# A nanobody against a cold-shock domain protein, change by change

The target is a cold-shock DNA-binding domain protein from Gammaproteobacteria.

Target sequence: MHHGSVKWFNNAKGYGFIVSEDFNEDLFIHYSAINVEGYKTLKAGQAVTFDVEPGERGLHAIEINPISTEVNNKPPANENLLKEEPKKETQPA

Starting binder, a nanobody, numbered like the target straight along its chain: QVQLVESGGGLVQAGGSLRLSCAASGIDISDYMMAWYRQDPGKQRALVARINMADSPKYDDSVKGRFTISRDNAKNTVHLQMNSLKPEDTAVYYCNAGSYITDAEYWGQGTQVTVSS

Co-folded model of the target and the binder:
Amino acid sequence: MHHGSVKWFNNAKGYGFIVSEDFNEDLFIHYSAINVEGYKTLKAGQAVTFDVEPGERGLHAIEINPISTEVNNKPPANENLLKEEPKKETQPA
Amino acid sequence: QVQLVESGGGLVQAGGSLRLSCAASGIDISDYMMAWYRQDPGKQRALVARINMADSPKYDDSVKGRFTISRDNAKNTVHLQMNSLKPEDTAVYYCNAGSYITDAEYWGQGTQVTVSS
Repeated sequence: MHHGSVKWFNNAKGYGFIVSEDFNEDLFIHYSAINVEGYKTLKAGQAVTFDVEPGERGLHAIEINPISTEVNNKPPANENLLKEEPKKETQPA
Repeated sequence: QVQLVESGGGLVQAGGSLRLSCAASGIDISDYMMAWYRQDPGKQRALVARINMADSPKYDDSVKGRFTISRDNAKNTVHLQMNSLKPEDTAVYYCNAGSYITDAEYWGQGTQVTVSS
């Protein structure tokens, strides 16, 4: 298990890259390897944990878990945000 | 039909520069790892430089500081700027595109680079 952050992630195409001090190359993300329920998206700078597998063009990140998925990061203090803000409407394109 | 067409090779004196270009059709290179390989007679193709879809380059140690890979997604082209050329850089250079997702791989026909002393 490794720690890193998302370099960028293209939500429309469902892929991106992680940077980590443990590796001298970017690690590829496919959205299907993201361990979250619901939307499988990441944002640049998102801290993650992950495992690694080799690929033909370099390392792939698998079992990707966002570290800081706070549900209360927002305008009005802590909320039951499961019911309020449509903050996950469309994939940012 | 996918095509990669290299250009910009030729004869150059040692210490000189060349800029290789690779024009792609049939794919959108923004979705591909793009690379330049070289092949010496009787040898397997060897990676020279590659650039991922986030524009992060990686180079063979023998060319670091002398060669620069870049991509222009709007023109669907990839380039290799080759500076401070040495006779040892003489080879056929190939453009390569590879998909992280499908493992599909495409090659150009190659362009000869010859560096004379």

All structures and binding outcomes here are computed predictions; none of them has been measured.

## Ser56 to Gly, Tyr100 to Asn

In the binder's CDR2, Ser56 hydrogen-bonds to target Lys7 and Asp26. In CDR3, Tyr100 packs against target Phe17, Phe28, Arg57 and His60. Hey, Ser56 to Gly with Tyr100 to Asn: good idea or bad idea for binding?

Prediction: Bad idea; modelled binding drops far below the starting design, which remains the incumbent. The model finds no trustworthy placement for the variant. A likely reason is that Asn lacks the aromatic ring that covers this patch.

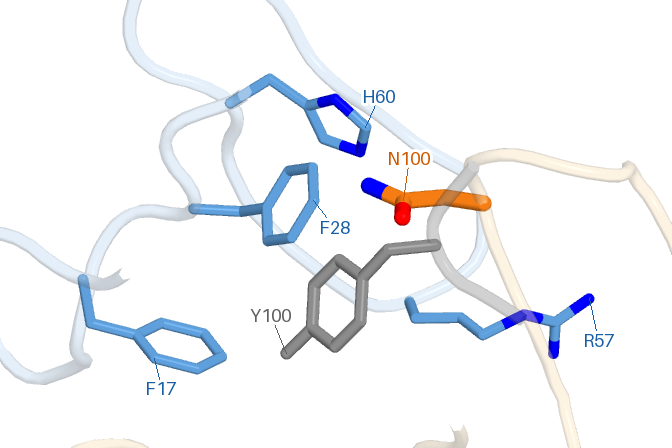
Tyr100 to Asn, with the old side chain in gray, the new one in orange and target Phe17, Phe28, Arg57 and His60 in blue; the variant is laid onto the earlier design's pose. Dashes in these pictures mark polar contacts in a single prediction; some don't hold up in repeat predictions, and the text doesn't count them.

## Ser56 to Thr, Ile101 to Ser

Ser56 still bonds to target Lys7 and Asp26, while Ile101 in CDR3 packs on target Phe28 and His30. Can you please tell me, is the variant with Ser56 to Thr and Ile101 to Ser better, worse, or the same as the incumbent for binding the target?

Prediction: Worse, so the incumbent stays. Thr56 keeps both hydrogen bonds and adds packing on Asp26, but Ser101 only grazes target Tyr15, and Tyr100 loses His60. Probably the small, polar Ser gives up greasy contact that Ile supplies.

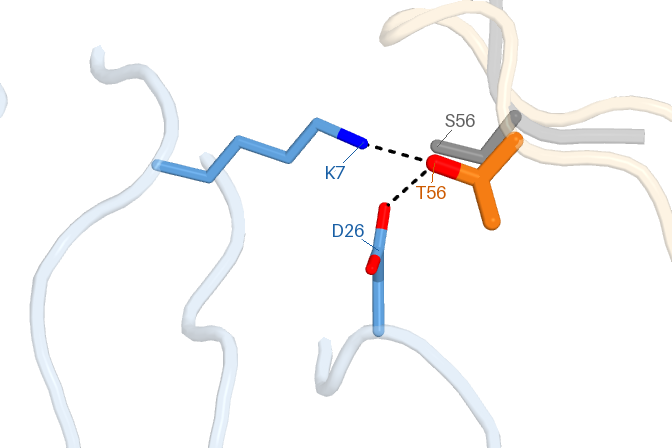
Ser56 to Thr beside target Lys7 and Asp26.

## Asp31 to Ser, Met33 to Val, Arg50 to Phe, Tyr100 to Phe

In CDR1, Asp31 forms a salt bridge with target Lys13 and a hydrogen bond to Tyr15, and Met33 packs on Arg57. Arg50 in CDR2 pairs with target Glu25 and bonds to the backbone of Arg57. Tyr100 covers its aromatic patch. Is binding to the target diminished when all four change?

Prediction: Yes, diminished, and by a large computed margin; the incumbent holds. No reliable pose emerges. The loss of charge at both 31 and 50, each facing an opposite charge, is a plausible cause, though the four changes can't be separated.

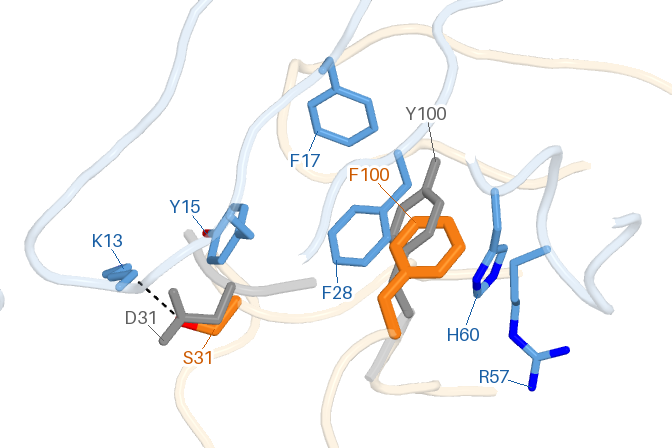
Tyr100 to Phe and Asp31 to Ser, near target Lys13, Tyr15, Phe17, Phe28, Arg57 and His60.

## Asp31 to Gln, Ala54 to Val, Ser56 to Asp, Lys58 to Arg

Asp31 pairs with target Lys13, Ala54 packs on Lys7, Trp8 and Phe17, Ser56 bonds to Lys7 and Asp26, and Lys58 forms a salt bridge with Glu25. Could I trouble you to assess whether these four changes make a better or a worse binder?

Prediction: A worse binder, by far, in the model; nothing is carried forward. The binder has no dependable position on the target. Asp56 would put a negative charge near target Asp26, which may contribute.

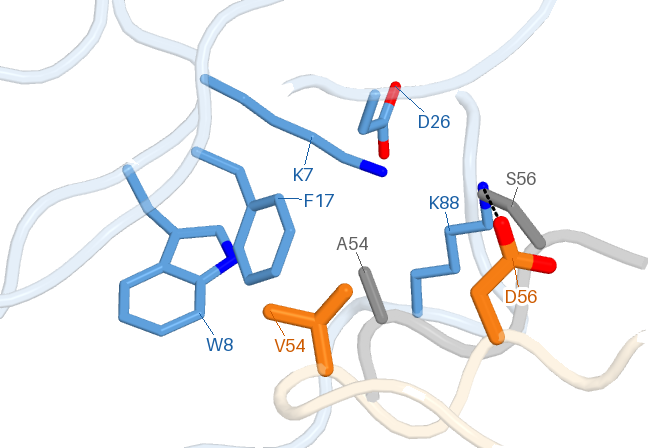
Ala54 to Val and Ser56 to Asp, with target Lys7, Trp8, Phe17 and Asp26 among the residues drawn.

## Asp31 to Ile, Gly98 to Ser

Asp31 again brings its salt bridge to target Lys13 and its hydrogen bond to Tyr15. Gly98 in CDR3 makes only slight contact with target Arg57. Describe the binding consequence of Asp31 to Ile plus Gly98 to Ser.

Prediction: Decline. The computed drop is large, the incumbent survives, and the interface can't be modelled with confidence. Ile carries no charge to pair with Lys13, which is a reasonable suspect.

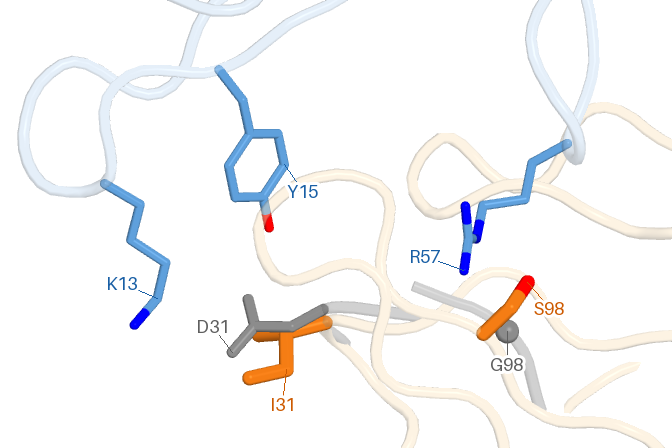
Asp31 to Ile and Gly98 to Ser, near target Lys13, Tyr15 and Arg57.

## Asp28 to Glu, Ser30 to Asn, Met53 to Phe, Ala54 to Tyr

In CDR1, Asp28 lightly brushes target Lys13, and Ser30 bonds to Tyr15 through its own backbone. In CDR2, Met53 packs on target Trp8, Tyr15, Phe17 and Phe28, next to Ala54 on Lys7, Trp8 and Phe17. Do these four changes bring about stronger binding than that of the incumbent?

Prediction: No, modelled binding weakens greatly, and the incumbent is kept. The pose is too uncertain to read new contacts from. Tyr is much larger than Ala, so crowding at 54 is one possible explanation.

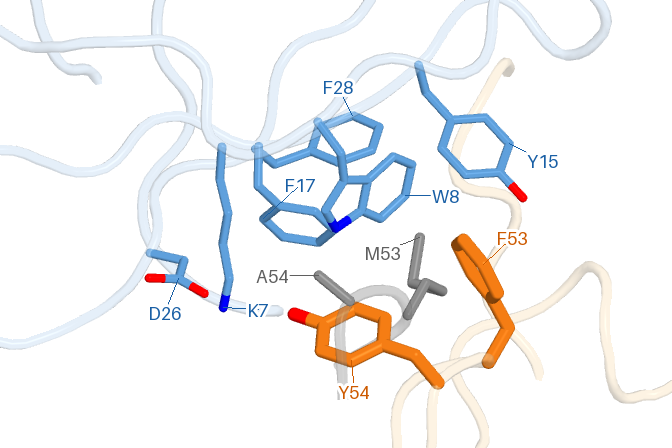
Met53 to Phe and Ala54 to Tyr, with target Lys7, Trp8, Tyr15, Phe17, Asp26 and Phe28.

## Lys58 to Ser, Asp103 to Ser

Lys58 holds its salt bridge with target Glu25. Asp103 in CDR3 packs on target Glu56 and bonds to Arg57 through its backbone. Hey, Lys58 to Ser with Asp103 to Ser: good idea or bad idea for binding?

Prediction: Bad idea; expected binding drops, and the incumbent stands. Ser58 has no lasting contact with the target, and Ser103 only skims Arg57. Both replacements are short and uncharged, which probably explains the lost contact.

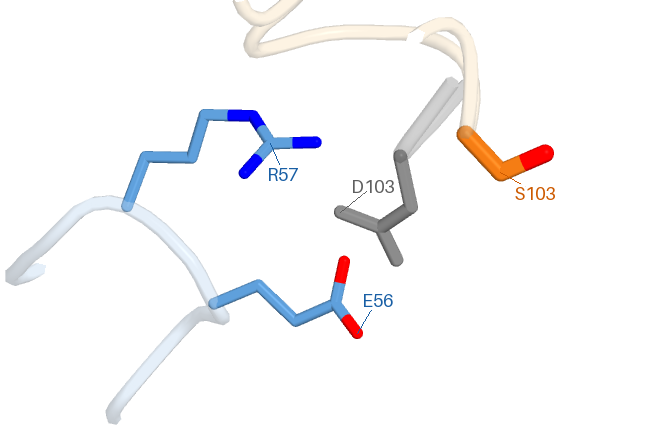
Asp103 to Ser beside target Glu56 and Arg57.

## Met33 to Arg, Asn52 to Thr, Ser56 to Arg, Tyr100 to Phe

Met33 packs on target Arg57. Asn52 packs on Phe17 and hydrogen-bonds to Asp26, Ser56 bonds to Lys7 and Asp26, and Tyr100 covers Phe17, Phe28, Arg57 and His60. Can you please tell me, is this variant better, worse, or the same as the incumbent for binding the target?

Prediction: Better, by a large computed margin, so all four changes carry forward in a new incumbent. Arg56 forms a salt bridge with Asp26 and packs on Asn24 and Glu25. Arg33 bonds to the backbone of Arg57 despite the like charge nearby. Thr52 keeps only Phe17, while Phe100 stays on Phe28, Arg57 and His60 and adds Gly58. A positive side chain at 56 likely suits this acidic stretch, but the gain belongs to the set.

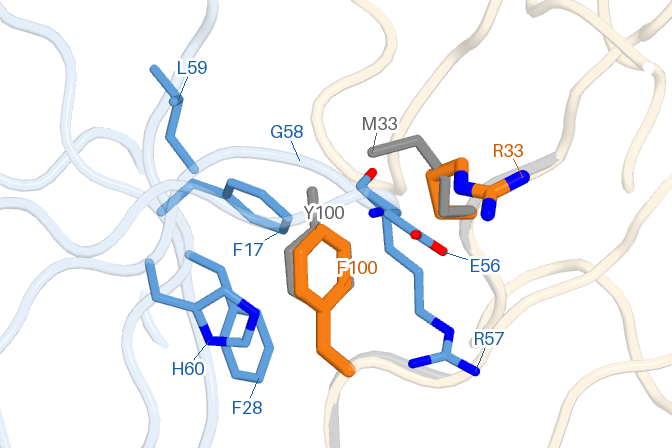
Tyr100 to Phe and Met33 to Arg, with target Phe17, Phe28, Glu56, Arg57, Gly58, Leu59 and His60; the old binder is laid onto the new pose.

## Arg50 to Ser, Thr52 to Gln, Gly98 to Ile, Ile101 to Phe

In the new incumbent, Arg50 pairs with target Glu25, bonds to the backbone of Glu56 and packs on Arg57. Thr52 packs on Phe17, Gly98 hardly meets Arg57, and Ile101 packs on Tyr15 and Phe28. Is binding to the target diminished in this variant?

Prediction: Yes, diminished, far below the incumbent by the model's estimate, and none of the four is kept. No placement can be trusted. Ser50 is too short and uncharged to replace Arg's pairing with Glu25, a likely part of the trouble.

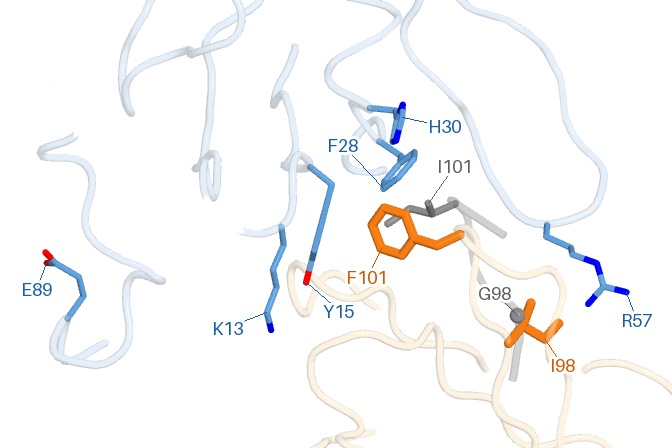
Ile101 to Phe and Gly98 to Ile, with target Lys13, Tyr15, Phe28, His30 and Arg57 among the residues drawn.

## Asp28 to Arg, Arg50 to Gln, Phe100 to Leu, Ile101 to Val

Asp28 has no steady contact with the target. Arg50 pairs with Glu25, Phe100 packs on Phe28, Arg57, Gly58 and His60, and Ile101 sits on Tyr15 and Phe28. Could I trouble you to assess whether these changes turn the incumbent into a better or a worse binder?

Prediction: A worse binder, by a wide modelled margin; the incumbent remains. Gln50 merely touches Arg57, and Leu100 loses Gly58 and His60 while reaching Phe17. Val101 keeps its partners. Lys58 now pairs with Glu25, yet this doesn't rescue the variant. The missing charge at 50 is a probable factor.

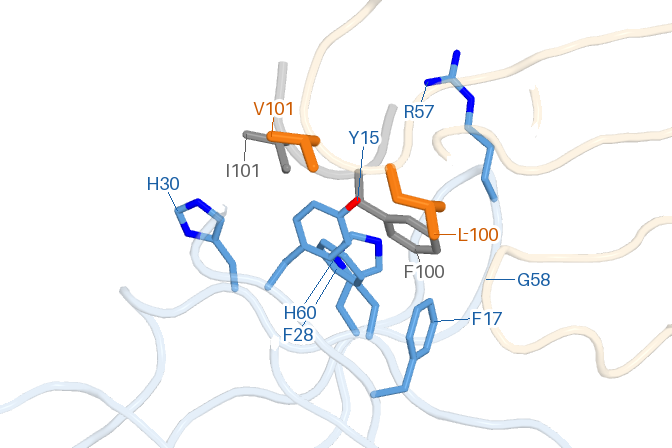
Phe100 to Leu and Ile101 to Val, near target Tyr15, Phe17, Phe28, His30, Arg57, Gly58 and His60.

## Asp28 to Gly, Arg33 to Lys, Phe100 to Leu, Ile101 to Met

Asp28 remains without steady contact, Arg33 bonds to the backbone of target Arg57, Phe100 covers Phe28 through His60, and Ile101 packs on Tyr15 and Phe28. Describe the binding consequence of these four changes.

Prediction: Decline. It is a steep one in the computation, with no convincing pose, and the incumbent is unchanged. Leu100 is greasy but not aromatic, which may matter beside Phe28 and His60.

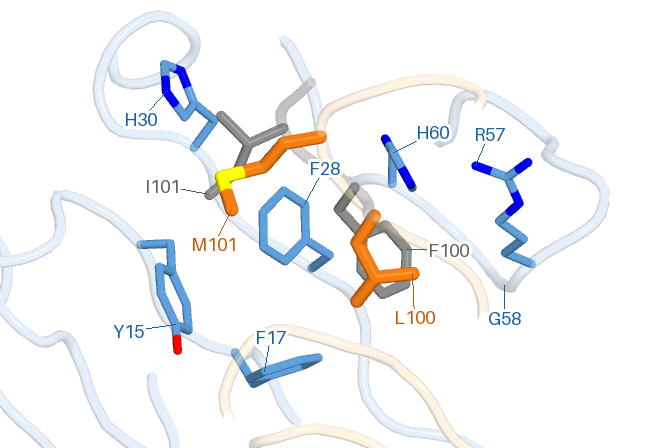
Phe100 to Leu and Ile101 to Met, near target Tyr15, Phe17, Phe28, His30, Arg57, Gly58 and His60.

## Asp31 to Arg, Glu105 to Met

Asp31 keeps its salt bridge with target Lys13 and its hydrogen bond to Tyr15. Glu105, at the end of CDR3, only lightly meets Arg57. Do Asp31 to Arg and Glu105 to Met bring about stronger binding than that of the incumbent?

Prediction: No, binding is expected to weaken severely, and the incumbent stays. The model can't settle the complex. Arg31 would set positive charge against positive Lys13, a likely source of repulsion.

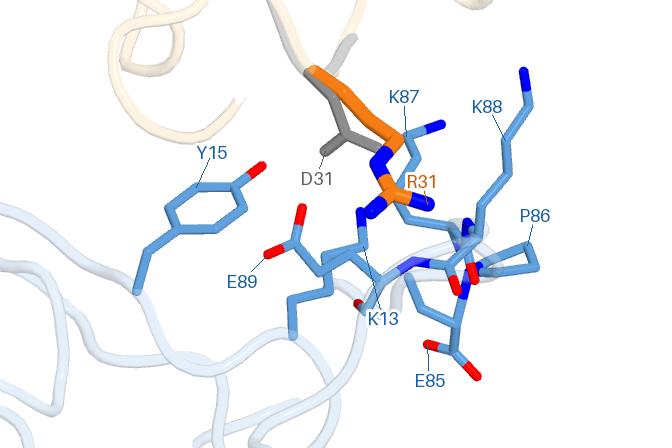
Asp31 to Arg, with target Lys13 and Tyr15 among the residues drawn; the variant is laid onto the earlier design's pose.

## Ser30 to Glu, Lys58 to Ile

Ser30 now makes only faint contact with target Tyr15, and Lys58 packs on Glu25 without a salt bridge. Hey, Ser30 to Glu with Lys58 to Ile: good idea or bad idea for binding?

Prediction: Good idea, predicted affinity rises plainly, and both changes join the incumbent. Glu30 forms a salt bridge with Lys13, Ile58 packs on Asn24 and Glu25, and the framework residue Tyr37 gains a hydrogen bond to Glu56. Opposite charges at 30 and Lys13 probably help, though the two changes are not tested apart.

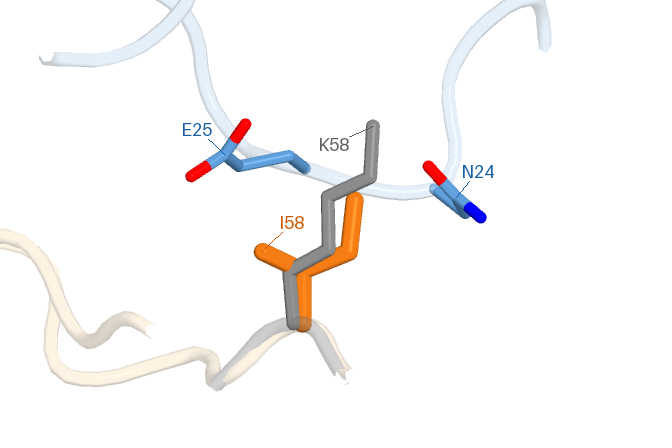
Lys58 to Ile beside target Asn24 and Glu25.

## Arg50 to Lys, Phe100 to Asp

Arg50 pairs with target Glu25, bonds to the backbone of Glu56 and packs on Arg57. Phe100 packs on Phe28, Arg57, Gly58 and His60. Can you please tell me, is this variant better, worse, or the same as the incumbent for binding the target?

Prediction: Worse, by a large computed gap, so the incumbent is retained. No credible pose results. Lys50 keeps the positive charge, so the charged, non-aromatic Asp100 is perhaps the likelier problem.

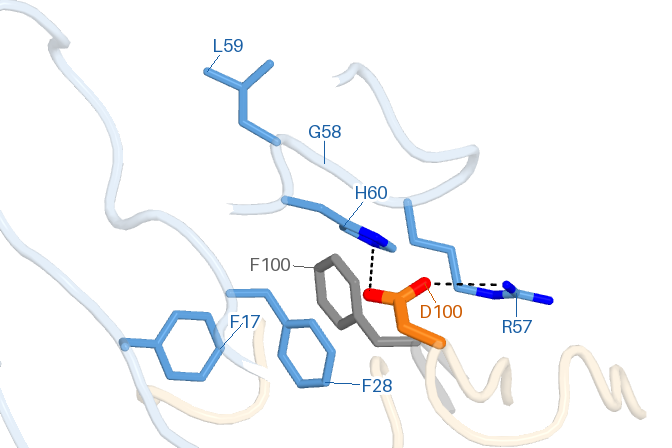
Phe100 to Asp, near target Phe17, Phe28, Arg57, Gly58, Leu59 and His60.

## Thr52 to Asn, Ile58 to Arg

Thr52 packs on target Phe17, and Ile58 on Asn24 and Glu25. Is binding to the target diminished in the variant with Thr52 to Asn and Ile58 to Arg?

Prediction: Yes, diminished, and heavily so in the model; the incumbent holds. Yet Asn52 gains a hydrogen bond to Asp26, and Arg58 bonds to the backbone of Asn24. Against that, Arg50 loses the Glu56 backbone and Arg57, and Tyr37 loses Glu56. The contacts don't fully explain so large a fall.

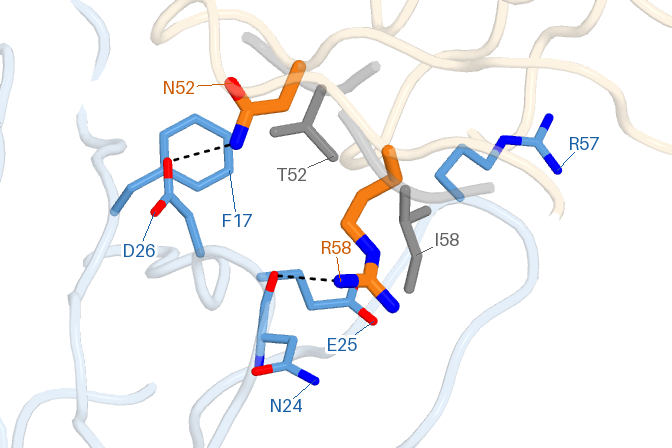
Ile58 to Arg and Thr52 to Asn, near target Phe17, Asn24, Glu25, Asp26 and Arg57.

## Ala54 to Thr, Gly98 to Leu, Ser99 to Asn, Ile101 to Val

Ala54 bonds to target Lys7 through its backbone and packs on Phe17 and Asp26. Gly98 scarcely meets Arg57, Ser99 bonds to Arg57 through its backbone, and Ile101 packs on Tyr15, Phe28 and His30. Could I trouble you to assess whether these changes give a better or a worse binder?

Prediction: A worse binder, far behind the incumbent by computation, which stays in place. Thr54 gains packing and a hydrogen bond to Asp26, Leu98 packs on Arg57, and Val101 keeps its partners. Asn99 loses steady contact, and Tyr37 loses Glu56. These mixed contacts leave the size of the drop unexplained.

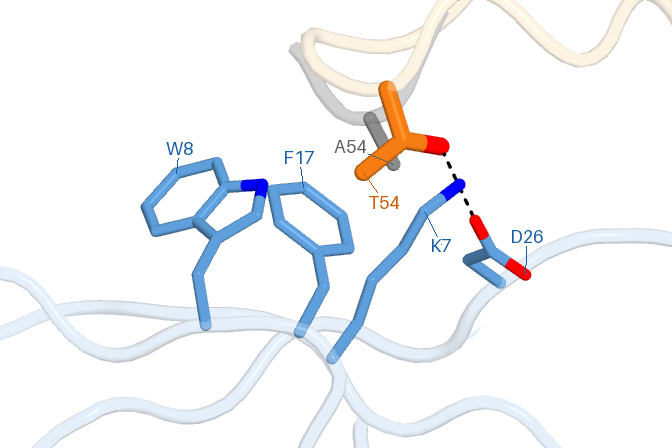
Ala54 to Thr beside target Lys7, Trp8, Phe17 and Asp26.

## Ala54 to Phe, Ile58 to Arg, Phe100 to Val, Ile101 to His

Ala54 lies against target Phe17 and Asp26, Ile58 against Asn24 and Glu25, Phe100 against Phe28 through His60, and Ile101 against Tyr15, Phe28 and His30. Describe the binding consequence of changing all four.

Prediction: Decline. The modelled loss is large, the arrangement is unresolved, and the incumbent continues. Val100 has no aromatic ring and Phe54 is far bulkier than Ala; either may contribute.

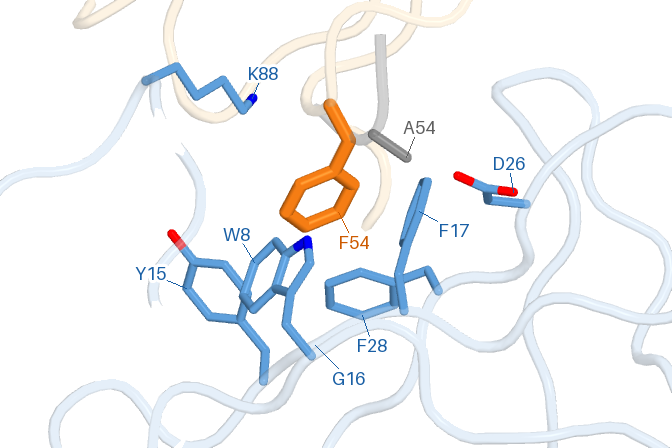
Ala54 to Phe, with target Trp8, Tyr15, Gly16, Phe17, Asp26 and Phe28 among the residues drawn.

## Arg33 to Gln, Ile58 to Ser

Arg33 now forms a salt bridge with target Glu56 and packs on Arg57. Ile58 packs on Asn24 and Glu25. Do Arg33 to Gln and Ile58 to Ser bring about stronger binding than that of the incumbent?

Prediction: No, computed binding weakens a great deal, and neither change is kept. Gln33 still packs on Arg57 but, being uncharged, can't pair with Glu56. Ser58 has no lasting contact, and Arg50 loses its salt bridge with Glu25. Lost charge pairing is the likely theme.

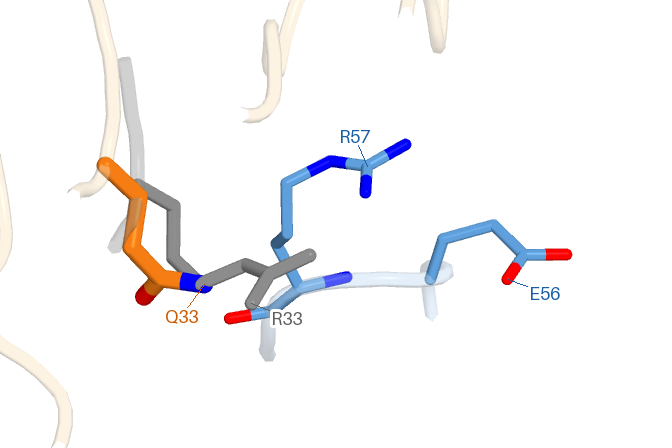
Arg33 to Gln beside target Glu56 and Arg57.

## Glu30 to Asp, Arg33 to Pro, Arg50 to Lys, Ser99 to Arg

Glu30 pairs with target Lys13, Arg33 with Glu56 and Arg50 with Glu25, while Ser99 bonds to Arg57 through its backbone. Hey, changing all four at once: good idea or bad idea for binding?

Prediction: Bad idea; binding is predicted to drop sharply, and the incumbent stays. No pose is secure enough to interpret. Pro33 has no charge to offer Glu56, and Arg99 would bring positive charge toward Arg57; both are possible causes.

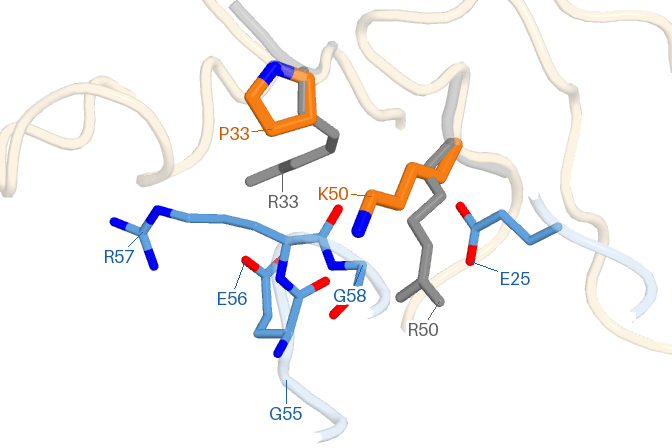
Arg50 to Lys and Arg33 to Pro, near target Glu25, Gly55, Glu56, Arg57 and Gly58; the variant is laid onto the earlier design's pose.

## The best design and what this target wants

The overall best is the incumbent formed by Ser30 to Glu and Lys58 to Ile, on top of Met33 to Arg, Asn52 to Thr, Ser56 to Arg and Tyr100 to Phe. It is predicted to bind far better than the start.

Final binder sequence: QVQLVESGGGLVQAGGSLRLSCAASGIDIEDYRMAWYRQDPGKQRALVARITMADRPIYDDSVKGRFTISRDNAKNTVHLQMNSLKPEDTAVYYCNAGSFITDAEYWGQGTQVTVSS

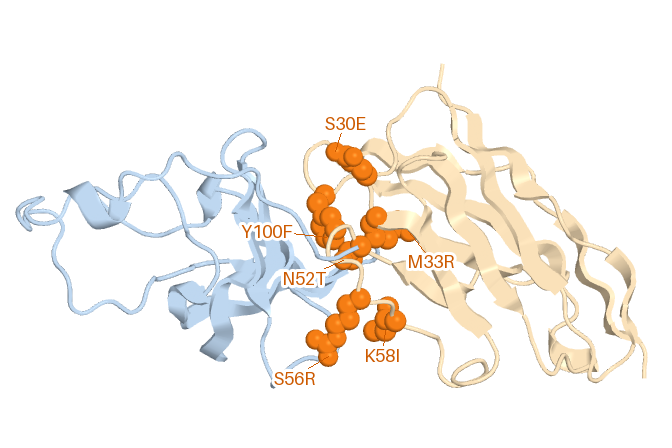
The whole final complex, with the target in pale blue, the binder in pale orange and the side chains that differ from the start as orange spheres.

What does this target want from a binder? The predictions favor charges matched to its own. Negative residues at binder 30 and 31 suit target Lys13, and every replacement tried at Asp31 falls in a losing set. Arg at 33, 50 and 56 faces Glu56, Glu25 and Asp26; Lys at 50 appears only in losing sets, so charge alone may not be enough.

The predictions also favor an aromatic residue at 100, over target Phe28 and His60. Phe sits in both a losing and a winning set, while Asn, Leu, Asp and Val only lose. Ile101 and Met53 supply greasy contact nearby, and small Ala54 is best left alone, since Val, Tyr, Thr and Phe all appear in losing sets. At 58, Ile looks preferable to Ser or Arg.

What should be avoided is positive charge near Lys13, negative charge near Asp26, and loss of the ring at 100. Every round combines changes, so these are leanings about positions, not proof for any single one.